Designing a nanobody against a Flavobacterium DUF4783 protein

How does a binder cover a surface that mixes positive charge with greasy side chains? The site on this DUF4783 domain-containing protein from Flavobacterium alkalisoli is mostly strands and loops, where lysines and arginines lie among nonpolar and aromatic residues. Burying the nonpolar parts can pay, but charges that lose their water need new partners. Every structure and outcome described here is computed, not measured.

The target sequence: MKKITLLLFLFLGLSSFAQENGVFVVSEGDKKITVVLDTKLPYLELNKPTLLKTYFENIDIKNSSSIARGLRKKEQCGDNCAAWELIIDEKGVVDGYFKITFYYELSGDRENKKMYVSIPVKD

The starting nanobody: QVQLQESGGGLVQAGGSLRLSCAASGSISDGYLMGWYRQAPGKQREFVAISLDGQTFSAGSVKGRFTISRDNAKNTVYLQMNSLEPEDTAVYYCNVDTFLDDYWGQGTQVTVSA

Co-folded model of the target and the binder:
């Protein structure tokens, strides 16, 4: 019998870790983005409205965008916070995950960067 | 499994306009990010604009001059480039991001003469 040890590579710097309280975090260097689901569940459900907040550390929110299918901005909740409504469908799901992509510009250099979170979708 | 075909590049004088198009085929979805990057000689490829689900974002260097638009029924993304400057001279690449992979077109040359 062949033992196969497949180490699942961890997505560092460009990945997120699912959290049991509906909190998803991605970071690269000193830049950090936190997504908090109002449901506090570690997954999204198809075709069900979910409210969420995004928090930005060391990223100028004015020069950034949060982009995902079915994501609509509701309001800004602080200098580094935005609140959103999200309704996902099958077209936004890849291999059981839903991706929210963040584009932002590094101050001074005008270099554009991106990060993303991947949120499991309940079957 | 995504194929991209760009068109619309060319030579234009400063202050002029061009419209780029990129048609996607294969295993394409409305849920994939589609957009534009560019690379000038001797420089790294840089972000220009992205679109998904009626949402757009553009690099600060092109805001107010370039407009991205997308027709999901045709799986096509457009870049309307106005008020072109010589510094906009580059190869413009279409990109599709499927989460698992990035797909790139072969690029279309835009040359802006003084």
């Amino acid at each position: 019998m062949k033992k196969i040890t497949l180490l699942l590579f961890l997505f560092l710097g460009l990945s997120s870790f699912a959290q049991e309280n509906g909190v998803f975090v991605v970071s690269e260097g000193d830049k950090k983005i936190t997504v908090v689901l109002d449901t506090k569940l570690p997954y999204l459900e198809l075709n069900k409205p979910t409210l969420l907040k995004t928090y930005f550390e060391n990223i100028d929110i004015k020069n950034s965008s949060s982009i995902a299918r079915g994501l609509r901005k509701k309001e800004q909740c602080g200098d580094n916070c935005a609140a959103w409504e999200l309704i996902i469908d099958e077209k936004g799901v890849v291999d059981g995950y839903f991706k929210i992509t963040f584009y932002y510009e590094l101050s001074g250099d005008r270099e554009n960067k991106k990060m993303y979170v991947s949120i499991p979708v309940k079957d | 499994q995504v194929q991209l075909q760009e068109s619309g590049g060319g030579l234009v004088q400063a202050g002029g306009s061009l419209r780029l198009s990129c048609a996607a085929s294969g295993s394409i979805s409305d849920g994939y990010l589609m957009g534009w990057y560019r690379q000038a000689p001797g420089k790294q490829r840089e972000f220009v604009a992205i679109s998904l689900d009626g949402q757009t974002f553009s690099a600060g260097s092109v805001k107010g001059r370039f407009t991205i638009s997308r027709d999901n029924a045709k799986n096509t993304v457009y870049l309307q480039m106005n008020s072109l400057e010589p510094e906009d001279t580059a190869v413009y690449y279409c990109n599709v991001d499927t989460f698992l992979d990035d797909y790139w077109g072969q690029g279309t040359q835009v040359t802006v003469s003084a």

Numbering runs sequentially along each chain, with no antibody scheme. Substitutions are always in the binder, and each variant is built on and compared with the current lead, the best design so far. All the variants pair substitutions, so neither partner can take sole credit or blame.

The L100Y, D101G form of the binder is predicted to grip the target more tightly. In CDR3, L100 rests against target V94. Y100 keeps that contact and adds a hydrogen bond to target D95, so a ring with a polar tip plausibly suits this nonpolar spot beside an acid. Position 101 has no lasting contact before or after. Elsewhere, binder L33 gains contact with target I67 and Y103, and binder F99 with target G92, while binder G60 loses a hydrogen bond to target R110. Both substitutions enter the current lead.

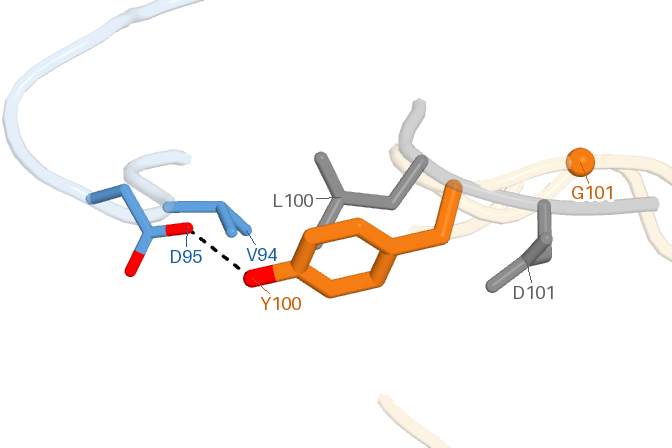
L100Y and D101G beside target V94 and D95, with old side chains gray, new ones orange and target residues blue. The close-ups each come from a single predicted structure, whose polar contacts are dashed; the text follows the consensus of the predictions, so the two can differ.

Introduced into the current lead, D97S with F99L produces a large loss in predicted binding. In CDR3, D97 forms salt bridges with target K99 and K114, while F99 lies against target G92, V94 and K99. The variant cannot be placed reliably, so its contacts are unknown. Losing both a countercharge and a broad ring is a likely cause.

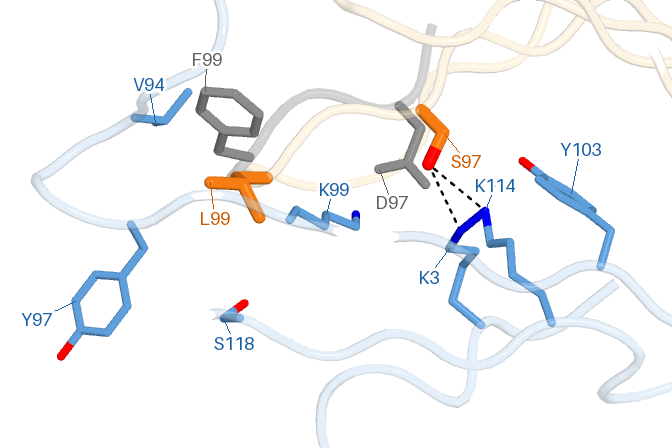
F99L and D97S near target V94, K99, Y103 and K114.

What D53N with T98V produces is much weaker predicted binding. D53 in CDR2 lies against target R69, hydrogen-bonds to the backbone of G70 and pairs with R72. Asparagine has a similar shape but cannot form that salt bridge. T98 in CDR3 only grazes target K99. The missing charge is a reasonable suspect, though no trustworthy complex emerges.

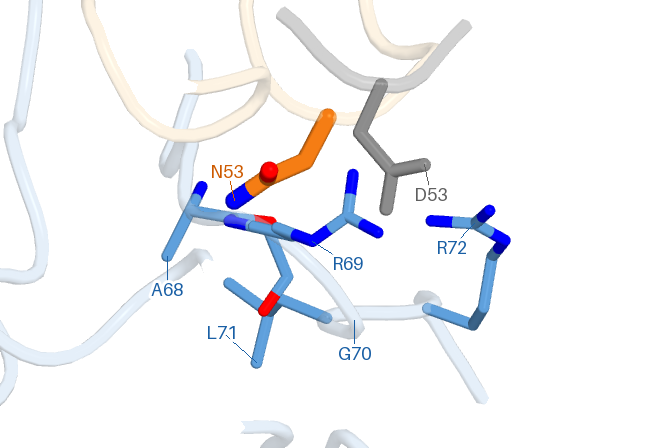
D53N, laid onto the earlier design's pose, near target R69, G70 and R72.

Next comes L52F with F57I, and the predicted call is sharply reduced binding. In CDR2, L52 sits against target I67, A68 and R69, and F57 spreads over target N63, S64, S65 and Y103. The variant's position is uncertain. Both sites stay hydrophobic, which suggests that shape matters as well as greasiness.

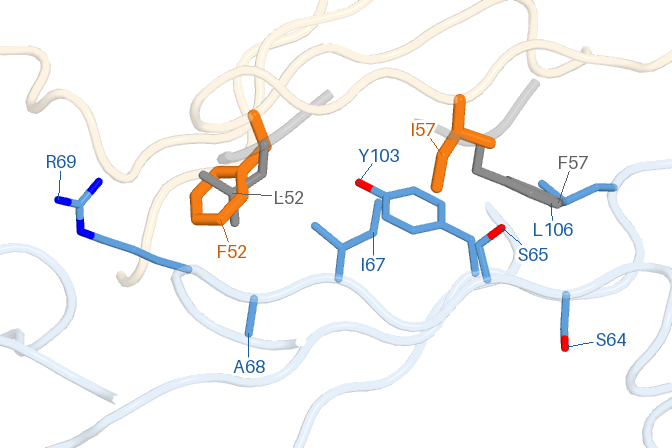
F57I and L52F near target S64, S65, I67, R69 and Y103.

The D30S, L33Y form is expected to hold the target far less tightly. In CDR1, D30 pairs with target K91, and L33 nestles against target I67, T101 and Y103. Serine gives up the charge, and tyrosine may crowd an occupied space, but the model finds no dependable arrangement to confirm either idea.

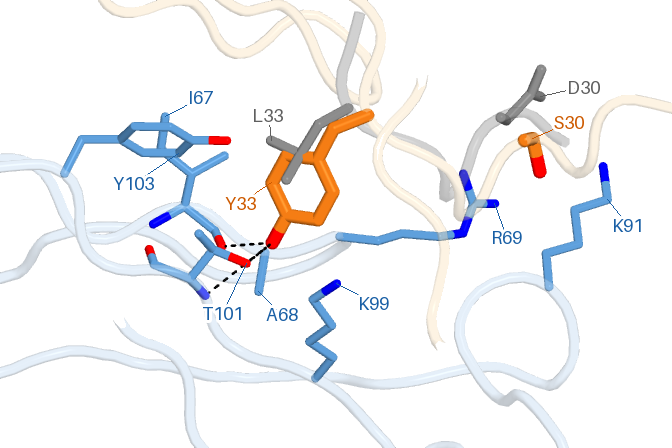
L33Y and D30S near target I67, K91, T101 and Y103.

Adding I50F and Q55V to the current lead brings a large predicted loss. In CDR2, I50 touches target Y103, while Q55 lies along target I67 and hydrogen-bonds to the backbone of A68 and L71. A valine side chain cannot make such bonds, and phenylalanine needs more room than isoleucine. Either could explain why no convincing complex forms in the model.

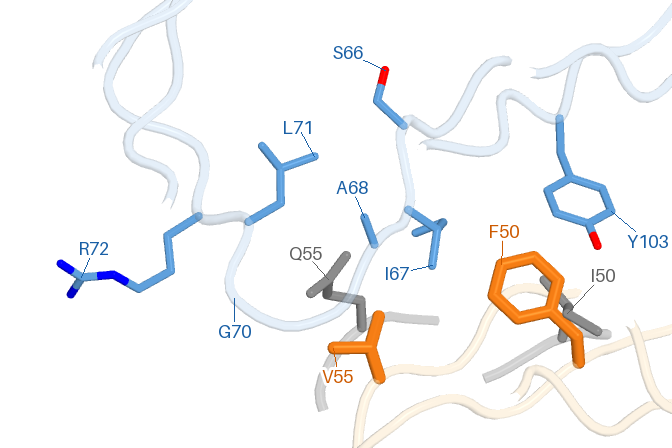
Q55V and I50F near target I67, A68, L71 and Y103.

The result of G31E with I50E is far weaker modelled binding. G31 in CDR1 only brushes target R69 and K91, so an acid there might look attractive. However, I50E puts a charge where a hydrocarbon meets target Y103, and burying it could be costly. With the docking unresolved, this remains an inference.

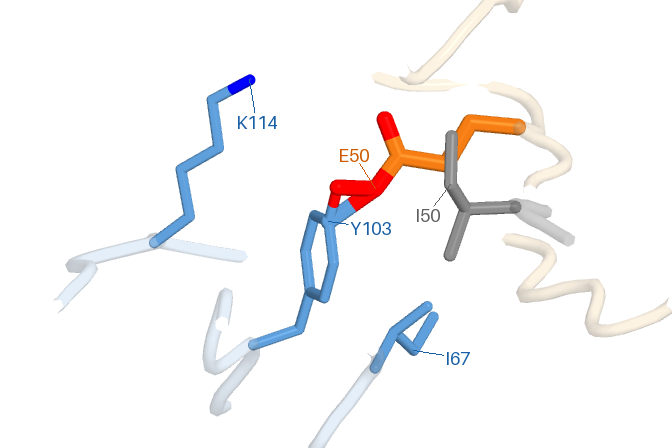
I50E near target I67, Y103 and K114.

For S29G with F57L, the prediction is greatly reduced binding. S29 in CDR1 hydrogen-bonds to the backbone of target K91, and glycine removes its hydroxyl while probably loosening the loop. Leucine offers less surface than F57 to target residues 63 to 65 and Y103. The new contacts cannot be read with confidence.

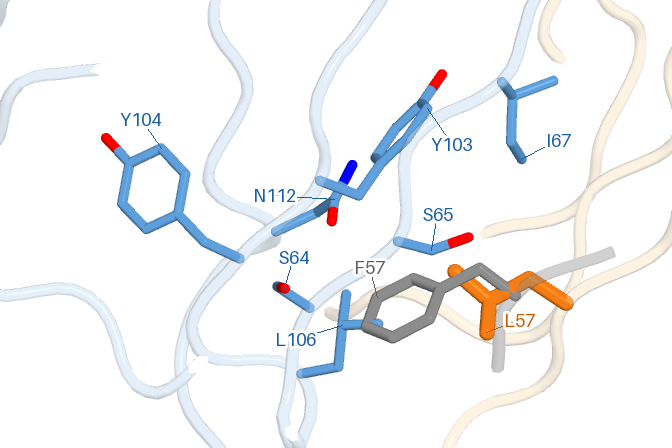
F57L near target S64, S65, I67 and Y103.

The S29G, L52Q binder grips much less tightly in the prediction. Besides removing the same hydroxyl, it brings a polar amide to the place where L52 meets target I67, A68 and R69, which may suit those largely nonpolar contacts poorly. It also lacks a settled position, and the shared S29G could be responsible in both cases.

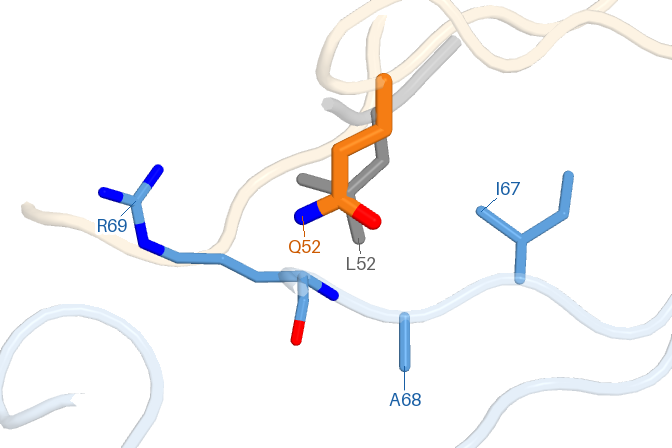
L52Q beside target I67, A68 and R69.

In the current lead, D30F with F99L causes a steep fall in computed binding. Phenylalanine cannot replace the salt bridge from D30 to target K91, and leucine shrinks the side chain covering target G92, V94 and K99. No reliable structure results. Both F99L variants fare badly, but each also removes an acid, so the ring's own importance is unproven.

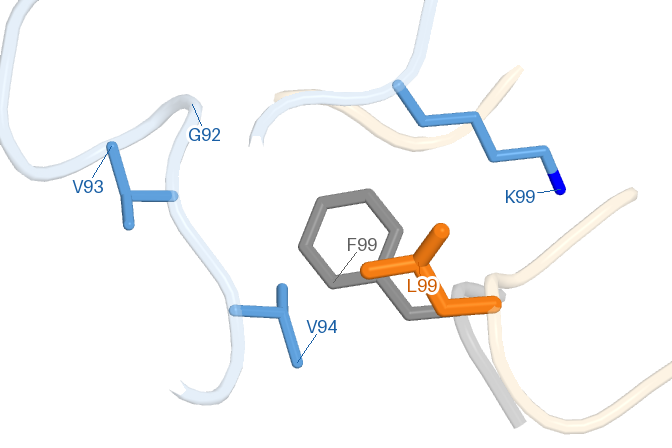
F99L near target G92, V94 and K99.

What L33P with D102E yields is tighter predicted binding. Where L33 presses on target I67, T101 and Y103, P33 only skims I67 and Y103. In CDR3, E102 keeps the salt bridge that D102 makes to target K114. Binder F57 gains target Y104, and binder F99 loses target G92. These contacts do not readily explain the gain, though proline may steady the end of CDR1. Both substitutions are carried forward.

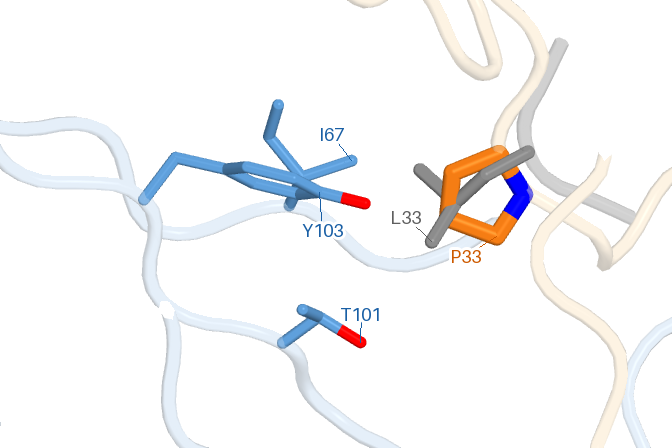
L33P beside target I67, T101 and Y103.

Turning to S29T with L52F, the predicted call is much poorer binding. T29 loses the hydrogen bond from S29 to the backbone of target K91. F52 touches target R69 as well as the I67 and A68 that L52 now contacts. Meanwhile, binder F47 in the framework loses target Y103, and binder D97 loses its salt bridge to target K99. The bigger ring may shift the binder, gaining locally at a cost elsewhere.

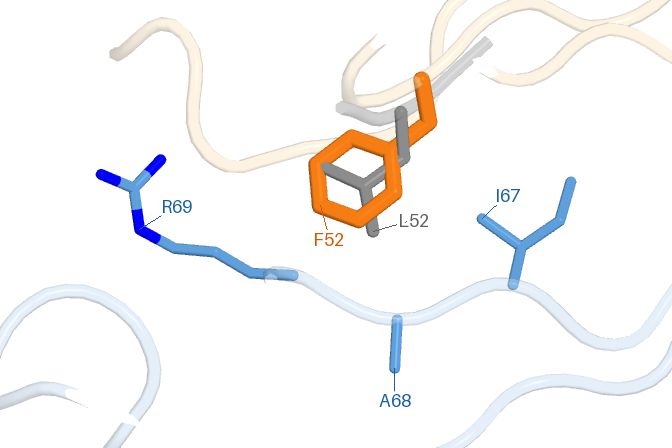
L52F beside target I67, A68 and R69.

The D30S, D53E form is modelled as gripping far more weakly. S30 loses the salt bridge to target K91 and merely grazes target R69. E53 keeps the contacts of D53 with target R69 and G70 and adds a salt bridge to R69. Binder S29 also loses its bond to target K91, and binder F47 leaves target Y103. The new ion pair apparently cannot make up for the release of K91, or the longer acid may itself fit poorly.

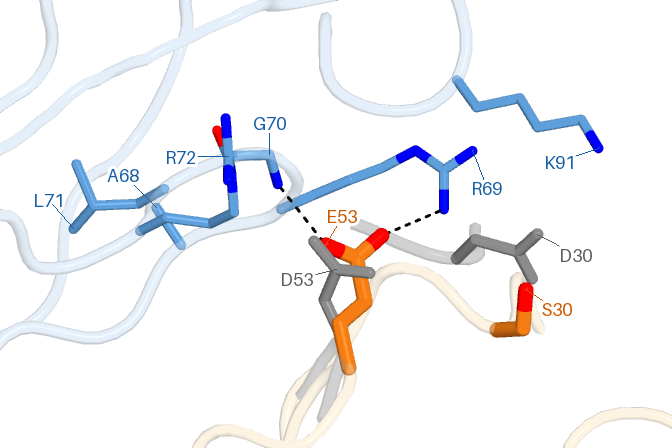
D53E and D30S near target R69, G70, R72 and K91.

Placed in the current lead, I50N with Y100R produces a large drop in expected binding. Asparagine sets a polar group against target Y103. Arginine could in principle pair with target D95, but it replaces the ring resting on V94 and brings positive charge to a site already rich in it. The complex is too uncertain to show which matters.

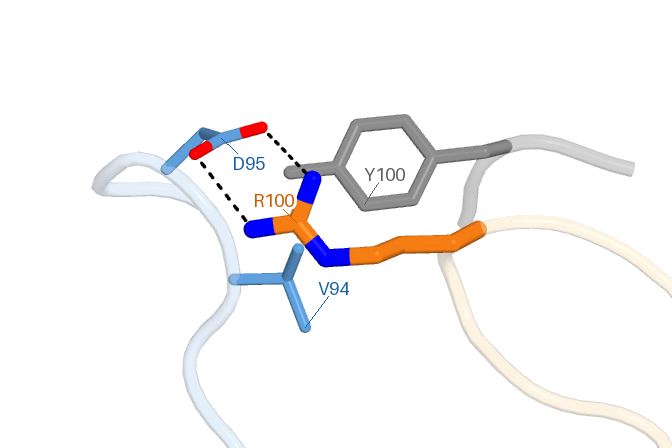
Y100R beside target V94 and D95.

What G31A with T98G gives is stronger predicted binding. G31 barely reaches target R69 and K91, whereas A31 sits firmly against R69, its methyl plausibly filling a small gap. G98 keeps the backbone hydrogen bond that T98 makes to target K99. Binder F99 adds its own backbone bond to that lysine, perhaps helped by glycine's flexibility, and binder P33 settles onto target Y103. The bond from binder S29 to target K91 and the salt bridge from binder D97 to target K99 both disappear, so neither seems indispensable. Both substitutions join the current lead.

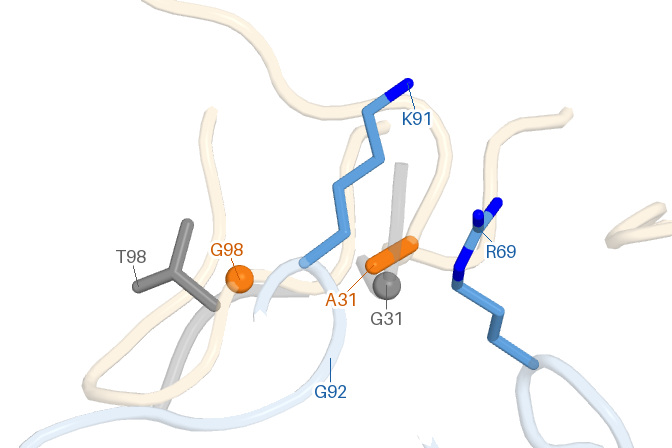
G31A and T98G, with target R69, K91 and G92.

With I50Y and F57L, the predicted call is reduced binding. Y50 still meets target Y103, as I50 does. L57 touches target S65 and I67 but gives up the contacts of F57 with N63, S64, Y103 and Y104. Binder Q55 gains target R72, while binder P33 loses target Y103 and binder G60 loses a backbone hydrogen bond to target E105. Leucine seems too small to span this patch, though the added bulk at 50 may contribute.

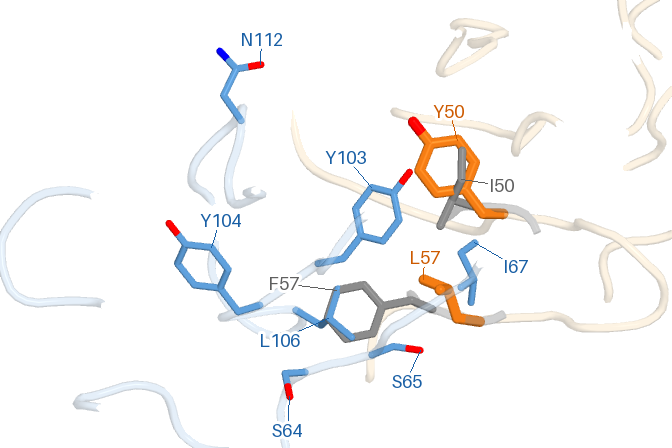
F57L and I50Y near target S64, S65, I67, Y103 and Y104.

The D53S, D97S form is predicted to hold on far less tightly. S53 just brushes target R69, losing the hydrogen bond to G70 and the salt bridge to R72. D97 hydrogen-bonds to target Y103 and pairs with K114, whereas S97 keeps only a hydrogen bond to K114. Binder D30 and P33 also lose target K91 and Y103, respectively. Short neutral hydroxyls appear to be poor replacements for acids here.

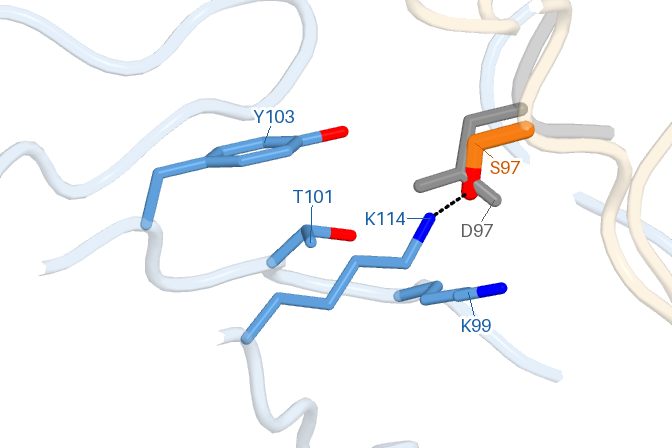
D97S near target K99, T101, Y103 and K114.

Introducing D97L with Y100K produces a large predicted loss. L97 lies against target T101 and K114 but makes neither the salt bridge to K114 nor the hydrogen bond to Y103. K100 forms a salt bridge with target D95 but gives up the tyrosine's contact with V94. Binder D30 and P33 again lose their partners. Better charge pairing at 100 apparently does not offset the combined losses.

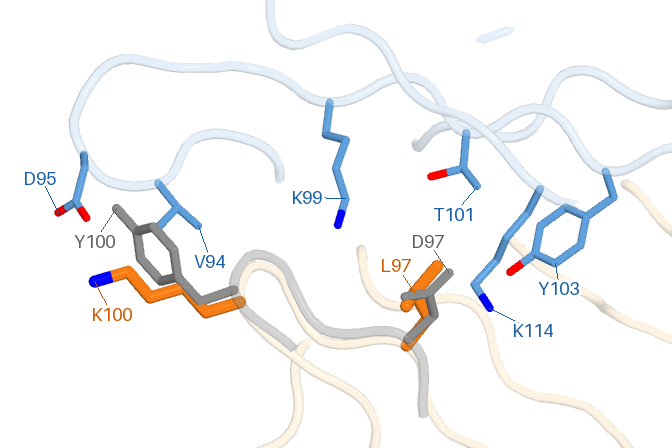
D97L and Y100K near target V94, D95, T101, Y103 and K114.

The best design overall carries L100Y, D101G, L33P, D102E, G31A and T98G. Its interface is modelled with confidence, and its predicted binding is far better than that of the starting nanobody.

Its sequence: QVQLQESGGGLVQAGGSLRLSCAASGSISDAYPMGWYRQAPGKQREFVAISLDGQTFSAGSVKGRFTISRDNAKNTVYLQMNSLEPEDTAVYYCNVDGFYGEYWGQGTQVTVSA

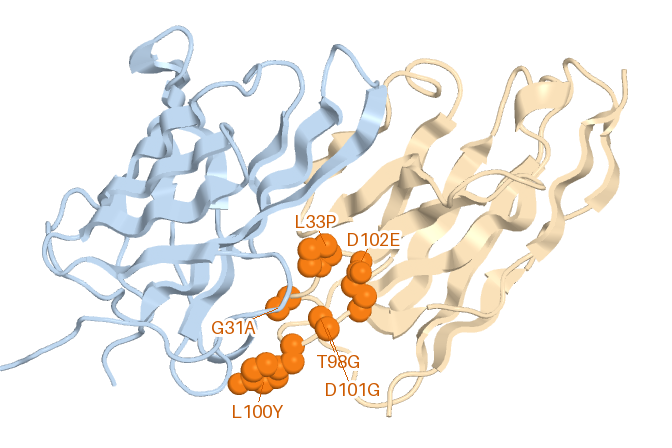
The whole final complex, with the target pale blue, the binder pale orange and side chains that differ from the start as orange spheres.

The predictions favor a binder that meets this target's positive charges with acids: D30 for target R69 and K91, D53 for target R72, and D97 and E102 for target K114. Every variant that removes the acid at 30, 53 or 97 fares much worse, although always alongside another change.

Between the charges, they favor well-fitted nonpolar side chains. Binder P33, F47, I50 and F57 gather around target Y103, binder L52 covers target I67 and A68, and binder F99 and Y100 cover target V94. Binder Q55 supplies hydrogen bonds to the target backbone, and the hydroxyl of Y100 suits target D95. Small residues, alanine at 31 and glycine at 98, accompany closer contact with target R69 and K99.

The predictions argue against neutralizing those acids, putting polar or bulkier residues at 50 and 52, shrinking the rings at 57 and 99, or placing a positive charge at 100. Replacing S29 also accompanies large losses, even though its hydrogen bond seems dispensable. A new salt bridge or extra contact is not enough by itself, since the favored designs keep the charged and nonpolar patches engaged together.